Designing a minibinder against a NusG-like N-terminal domain

A methionine in a target loop lies at the heart of this binding site, with aromatic and aliphatic side chains around it and a few charges nearby. The target is a NusG-like N-terminal domain-containing protein, and the binder is a helical miniprotein of 65 residues.

Target sequence: MKWFAIKTKAKNEFKARDFFSSFDVESYVPFFKTKRVWSDRVKKINSPAMPGYAFFKLNKLDYNLINLNPYTKSVVKDTNGMPAVITENEISVLKNYLNGVGTNDKFFNCDVGEKVKIISGPMIYKNGVVEKINNKTVTITLKSLNIKVVINKGDLIAA

Starting binder: GVEKYLREYRFIRGSATFLELNEFFARVFSEAAEDESKSEAERERNFLVMFREFLQALEELAASQ

Every complex here is modeled, and every binding outcome is a prediction from those models, not a measurement. Each step alters the current lead, the best design so far.

Step 1. Q: What happens when binder helix 3 takes E44W, F47L and R52Y together? A: Predicted binding is much weaker. Beforehand, binder F47 rests against target Y53 and V76, while binder R52 forms a salt bridge to target E90 and a hydrogen bond to the V85 backbone. The variant cannot be placed reliably, and no single substitution can be blamed.

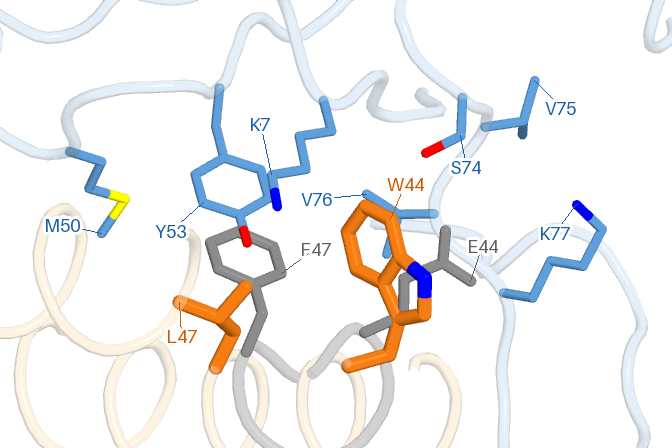
E44W and F47L, overlaid on the earlier pose near target Y53, V76 and K77, with old side chains gray, new ones orange and target residues blue. Throughout, dashed lines are the polar contacts of just the one model drawn; the description keeps to bonds found in a majority of the models.

Step 2. Q: How does E20W in helix 2 fare? A: It brings a large predicted loss. The glutamate has no lasting contact with the target, and with tryptophan the binder finds no dependable placement. The contacts leave this result unexplained.

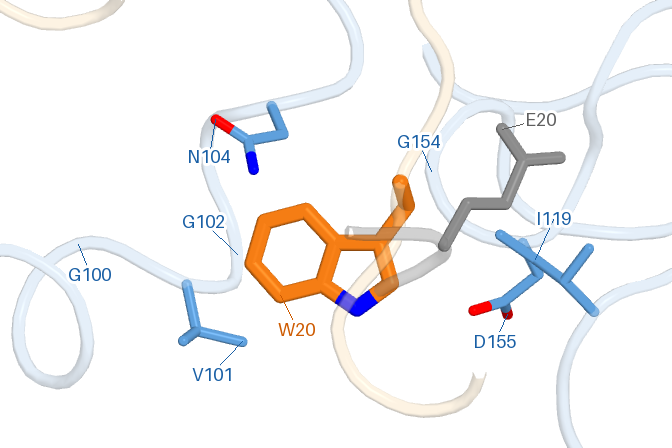
E20W, with target residues including G100, V101 and I119.

Step 3. Q: What does adding a hydroxyl through F29Y in helix 2 do? A: The variant is predicted to bind far more weakly. Tyrosine keeps the contact with target M50 and adds P51, but binder N22 loses its hydrogen bond to target Y97. A polar hydroxyl may be costly in this nonpolar spot.

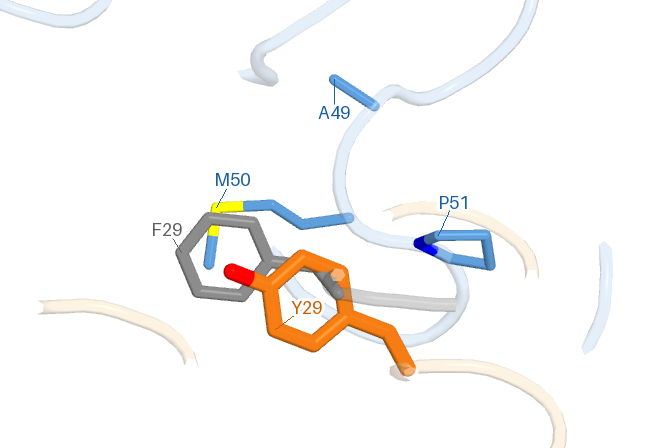
F29Y beside target A49, M50 and P51.

Step 4. Q: And F54V, in helix 3? A: The predicted loss is large. Phenylalanine lies against target M50 and L94, whereas valine makes no sustained contact. The binder shifts, and its F18 and L19 leave target L98 and F32, respectively. The ring probably helps seat the whole binder.

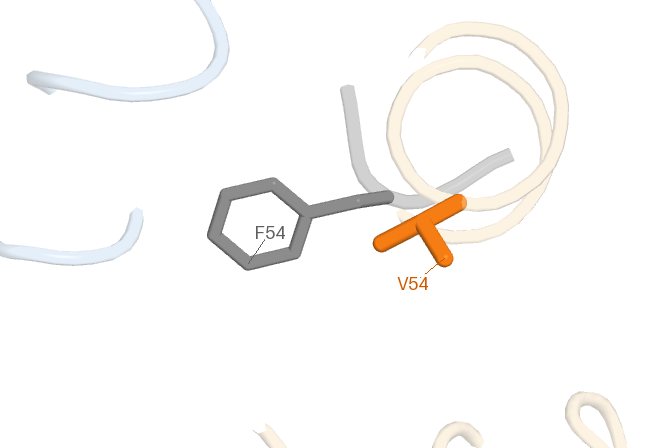
F54V, with the old binder overlaid on the new pose and no target residue near enough to draw.

Step 5. Q: What follows from L58F, one turn further along? A: Predicted binding is far weaker. Either side chain meets target Y97, but binder N22 now parts from that tyrosine, and binder F18 from target L98. The larger, stiffer ring may crowd its neighbors.

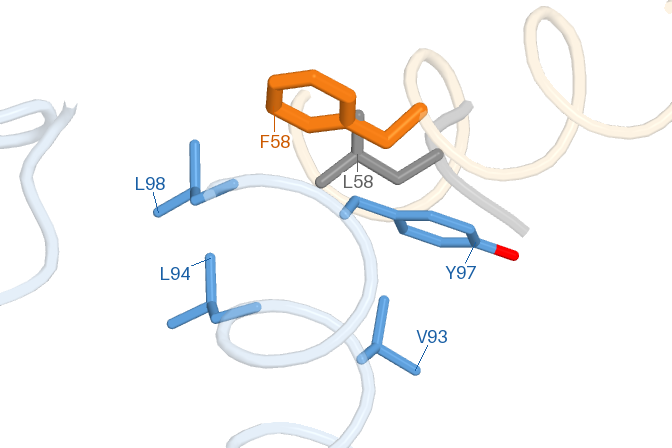
L58F with target V93, L94, Y97 and L98.

Step 6. Q: Where does F51M in helix 3 rank? A: It scores below the current lead, still the starting design. Methionine retains target M50, F55 and I86 but drops E90, and binder R52 loses its hydrogen bond to the target V85 backbone. These surrounding adjustments may matter more than the missing ring.

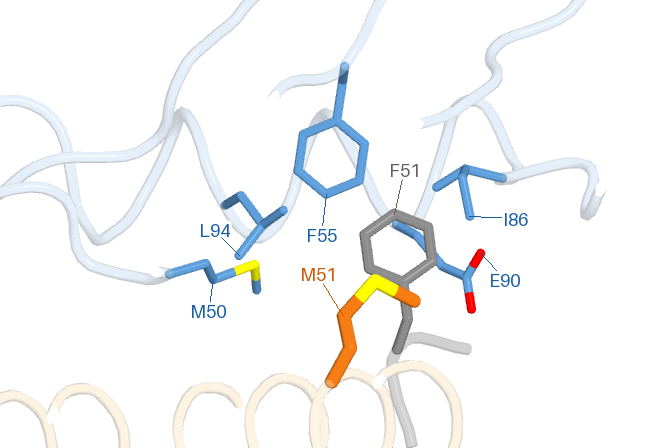
F51M among target M50, F55, I86 and E90.

Step 7. Q: What comes of L55V in helix 3? A: Predicted binding is stronger, and this variant becomes the current lead. Valine keeps target E90 and V93 while releasing L94. Binder N22 trades its hydrogen bond with target Y97 for one to the L98 backbone, and binder E44 gains one to the target K77 backbone. The shorter side chain may let the helices settle more comfortably.

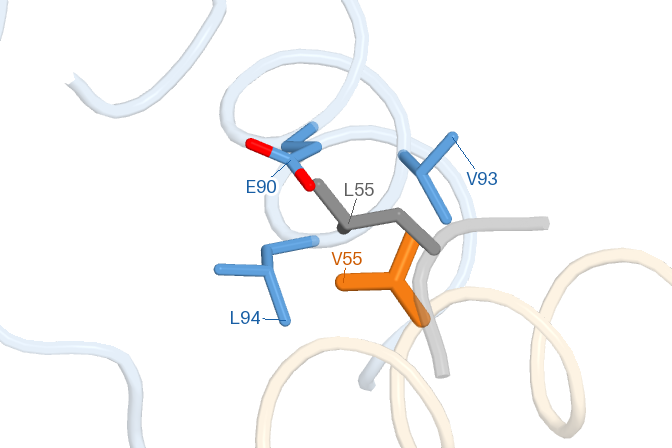
L55V next to target E90, V93 and L94.

Step 8. Q: How does the design respond to A32I in helix 2, with E44D and L61F in helix 3? A: It is predicted to bind more tightly, so all three join L55V in the current lead. Binder D44 keeps the hydrogen bond to target K77, touches V76 and forms a salt bridge with K7. Binder I32 grazes target Y53, where alanine had no stable contact, and binder F61 gives up leucine's faint touch on target N135. The charge pair plausibly helps, but no substitution is tested alone.

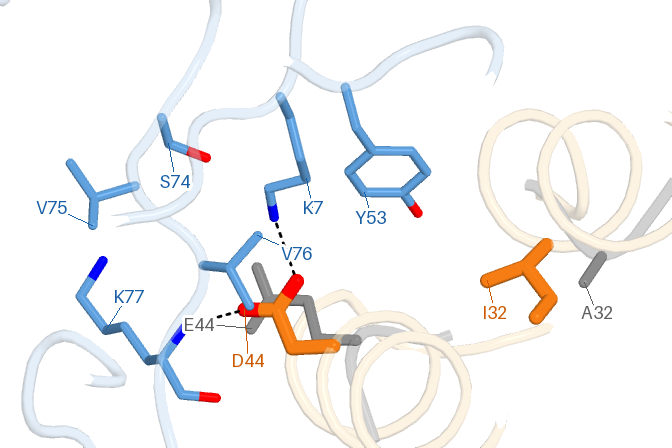
E44D and A32I with target K7, Y53, V76 and K77.

Step 9. Q: What is the effect of R52N in helix 3? A: Predicted binding is about the same, and the current lead stays. Arginine's salt bridge to target E90 disappears, and asparagine puts nothing in its place. The pair seems to add little, perhaps because water competes for both charges.

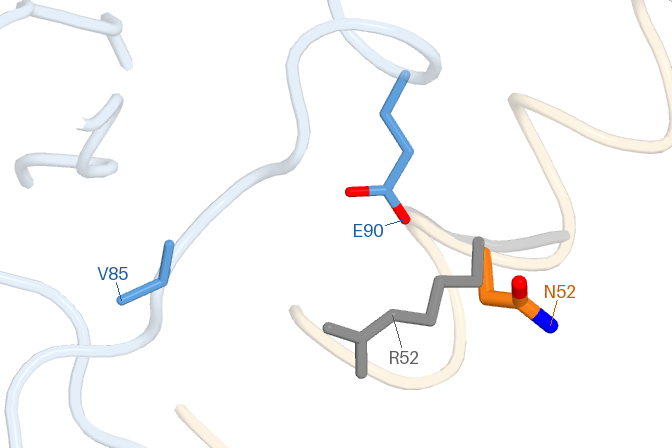
R52N near target V85 and E90.

Step 10. Q: What about I12M in helix 1? A: It scores level with the current lead and is not kept. Neither side chain holds a contact with the target, which fits the result.

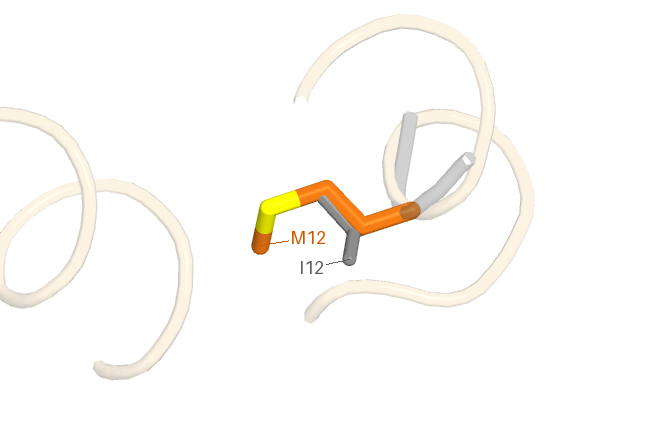
I12M, with no target residue close enough to appear.

Step 11. Q: Suppose N22M and F29I in helix 2 accompany F51A in helix 3? A: Predicted binding hardly changes, and none is retained. Binder M22 adds target L98 to the existing F32 contact, and binder I29 adds target P51 to M50 and Y53. Binder A51 keeps only target M50, giving up F55, I86, E90 and L94. New packing may offset the loss, or the ring may be dispensable in this design.

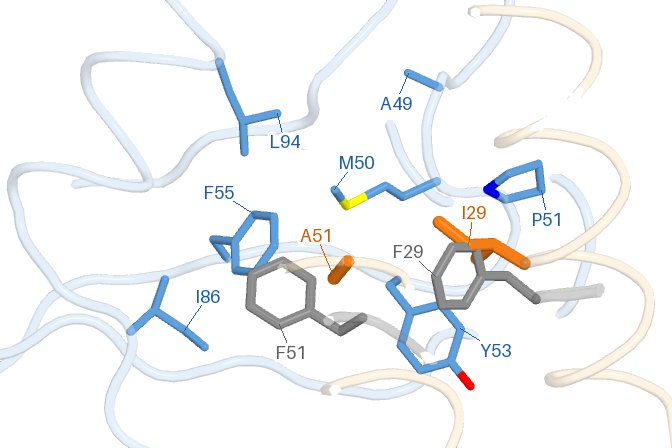
F29I and F51A with target M50, P51, Y53, F55 and I86.

Step 12. Q: How do N22W and S30I in helix 2 combine with L58W in helix 3? A: Together they give a large predicted loss. Binder W22 extends from target F32 to S47 and A49, and binder I30 meets target P51 as serine does. Binder W58 keeps target Y97 and L98 but loses L94. Excess bulk at position 58 would agree with step 5, though the other substitutions could contribute.

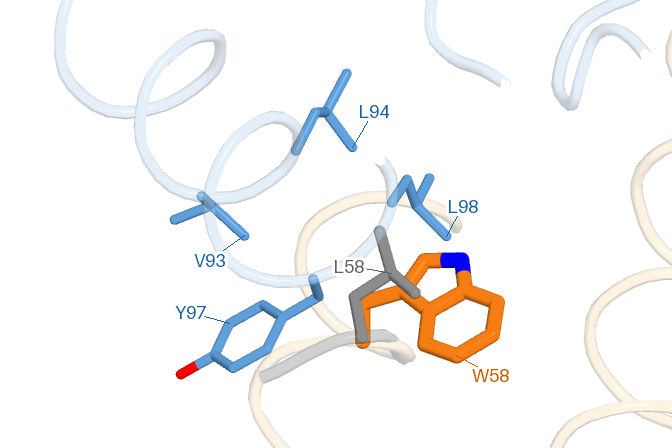
L58W beside target V93, L94, Y97 and L98.

Step 13. Q: What does F51I do alone? A: There is no clear predicted gain or loss, so phenylalanine stays. Isoleucine holds target M50 and F55 without reaching I86, E90 or L94. Binder F47 now also touches target F55, which may compensate.

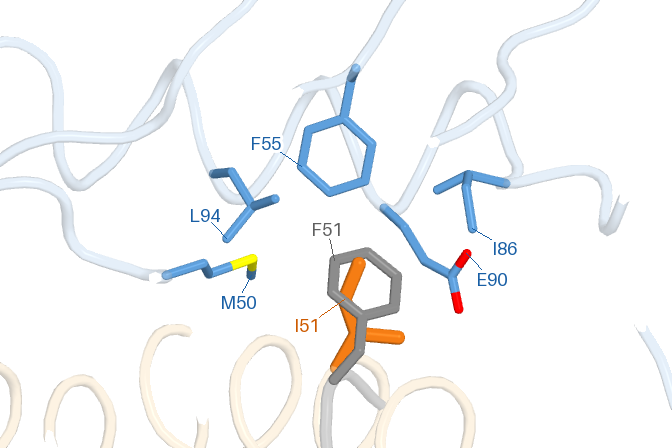
F51I among target M50, F55, I86 and L94.

Step 14. Q: And F51L, joined by A26S in helix 2 and E36S in a loop? A: Predicted binding is essentially unchanged, as is the current lead. Binder L51 retains target M50, F55 and I86 but not E90 or L94. Binder S26 meets target F32 and P51 as alanine does, and position 36 stays off the interface. The contact with target M50 survives, and a smaller nonpolar residue at binder position 51 again seems adequate.

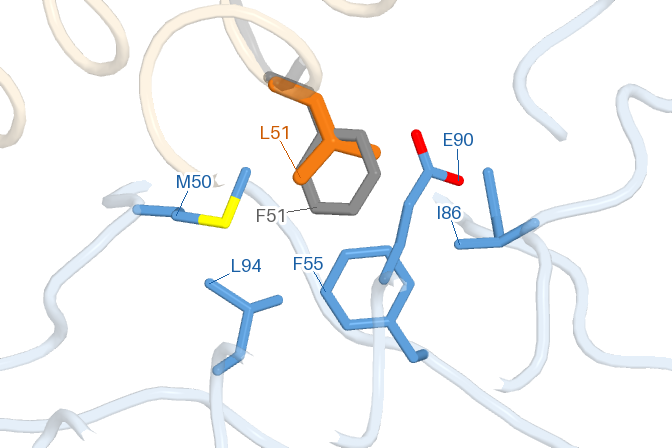
F51L, with the old binder overlaid on the new pose, near target M50, F55 and I86.

Step 15. Q: Where do N22Y and A33T in helix 2, plus V55I in helix 3, leave the design? A: It is predicted to bind more weakly. Each position keeps its target partners: F32 for 22, Y53 for 33, and E90, V93 and L94 for 55. Elsewhere, binder F18, E23 and F54 lose target L98, F32 and A49, respectively. All three new side chains are larger and may nudge the helices, but their effects cannot be separated.

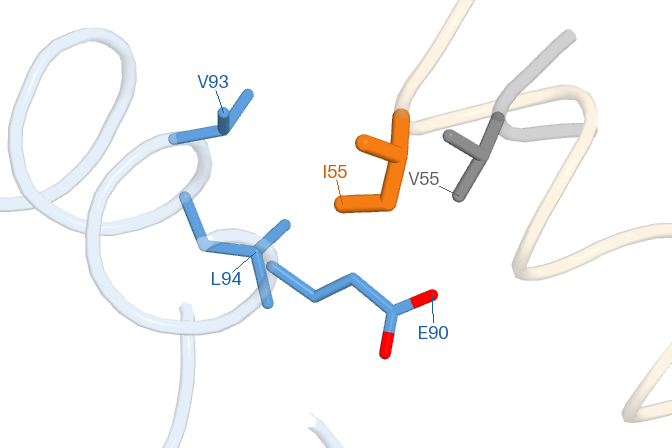
V55I next to target E90, V93 and L94.

Step 16. Q: What happens when E23Q removes a charge from helix 2? A: The variant scores about even with the current lead and is set aside. Both side chains lie against target F32, suggesting that this contact needs no charge.

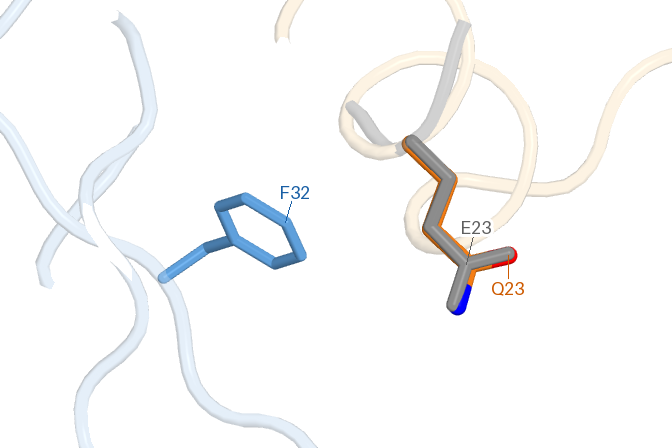
E23Q beside target F32.

Step 17. Q: How does N22L in helix 2 compare? A: Predicted binding is similar, and asparagine stays. Leucine keeps target F32 and reaches L98, but binder F18 lets go of that same residue, so the changes may cancel.

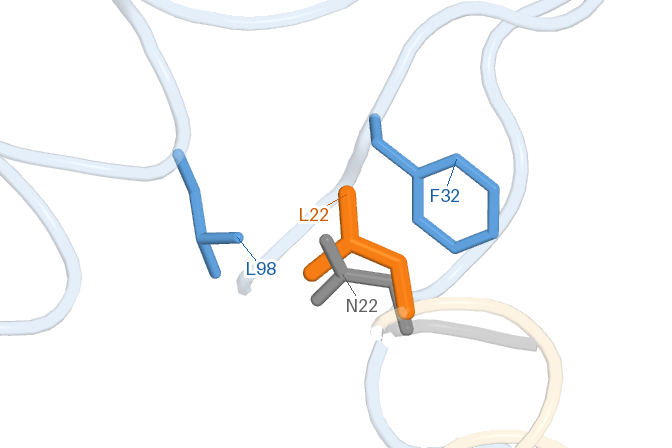
N22L with target F32 and L98.

The best design of the series comes from step 8 and carries A32I, E44D, L55V and L61F. Its predicted binding is far stronger than that of the start, and its interface is modeled with confidence.

Final binder: GVEKYLREYRFIRGSATFLELNEFFARVFSEIAEDESKSEAERDRNFLVMFREFVQALEEFAASQ

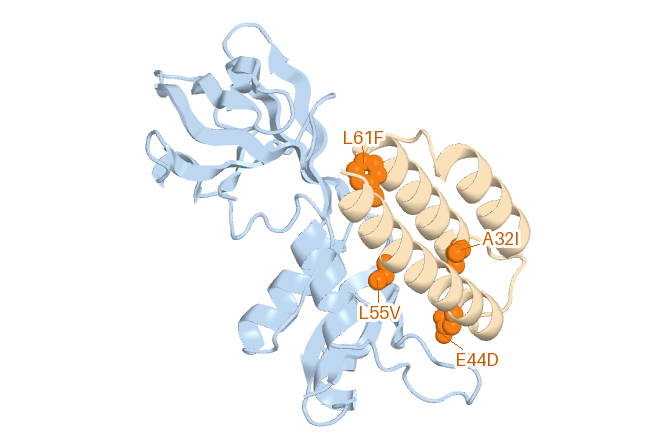
The final complex, with the target pale blue, the binder pale orange and the side chains that differ from the start as orange spheres.

So what does this target want? The predictions favor a nonpolar face built from binder F29, F47, F51 and F54 around target M50. Keeping the ring at 54 is strongly favored over valine, while F47 is never tested alone. Position 29 accepts isoleucine alongside other substitutions but disfavors tyrosine. Position 51 tolerates smaller aliphatic residues in the final design, although methionine gives a predicted loss in the starting one.

Against the target helix bearing V93, L94 and Y97, the models prefer modest aliphatic side chains: valine at binder position 55 and leucine at 58. Near target K7, the favored design places the acidic binder residues E40 and D44, whereas the charges at binder positions 23 and 52 appear optional. The predictions argue against aromatic bulk at binder position 58, tryptophan at 20, a hydroxyl on the ring at 29, and shrinking 54.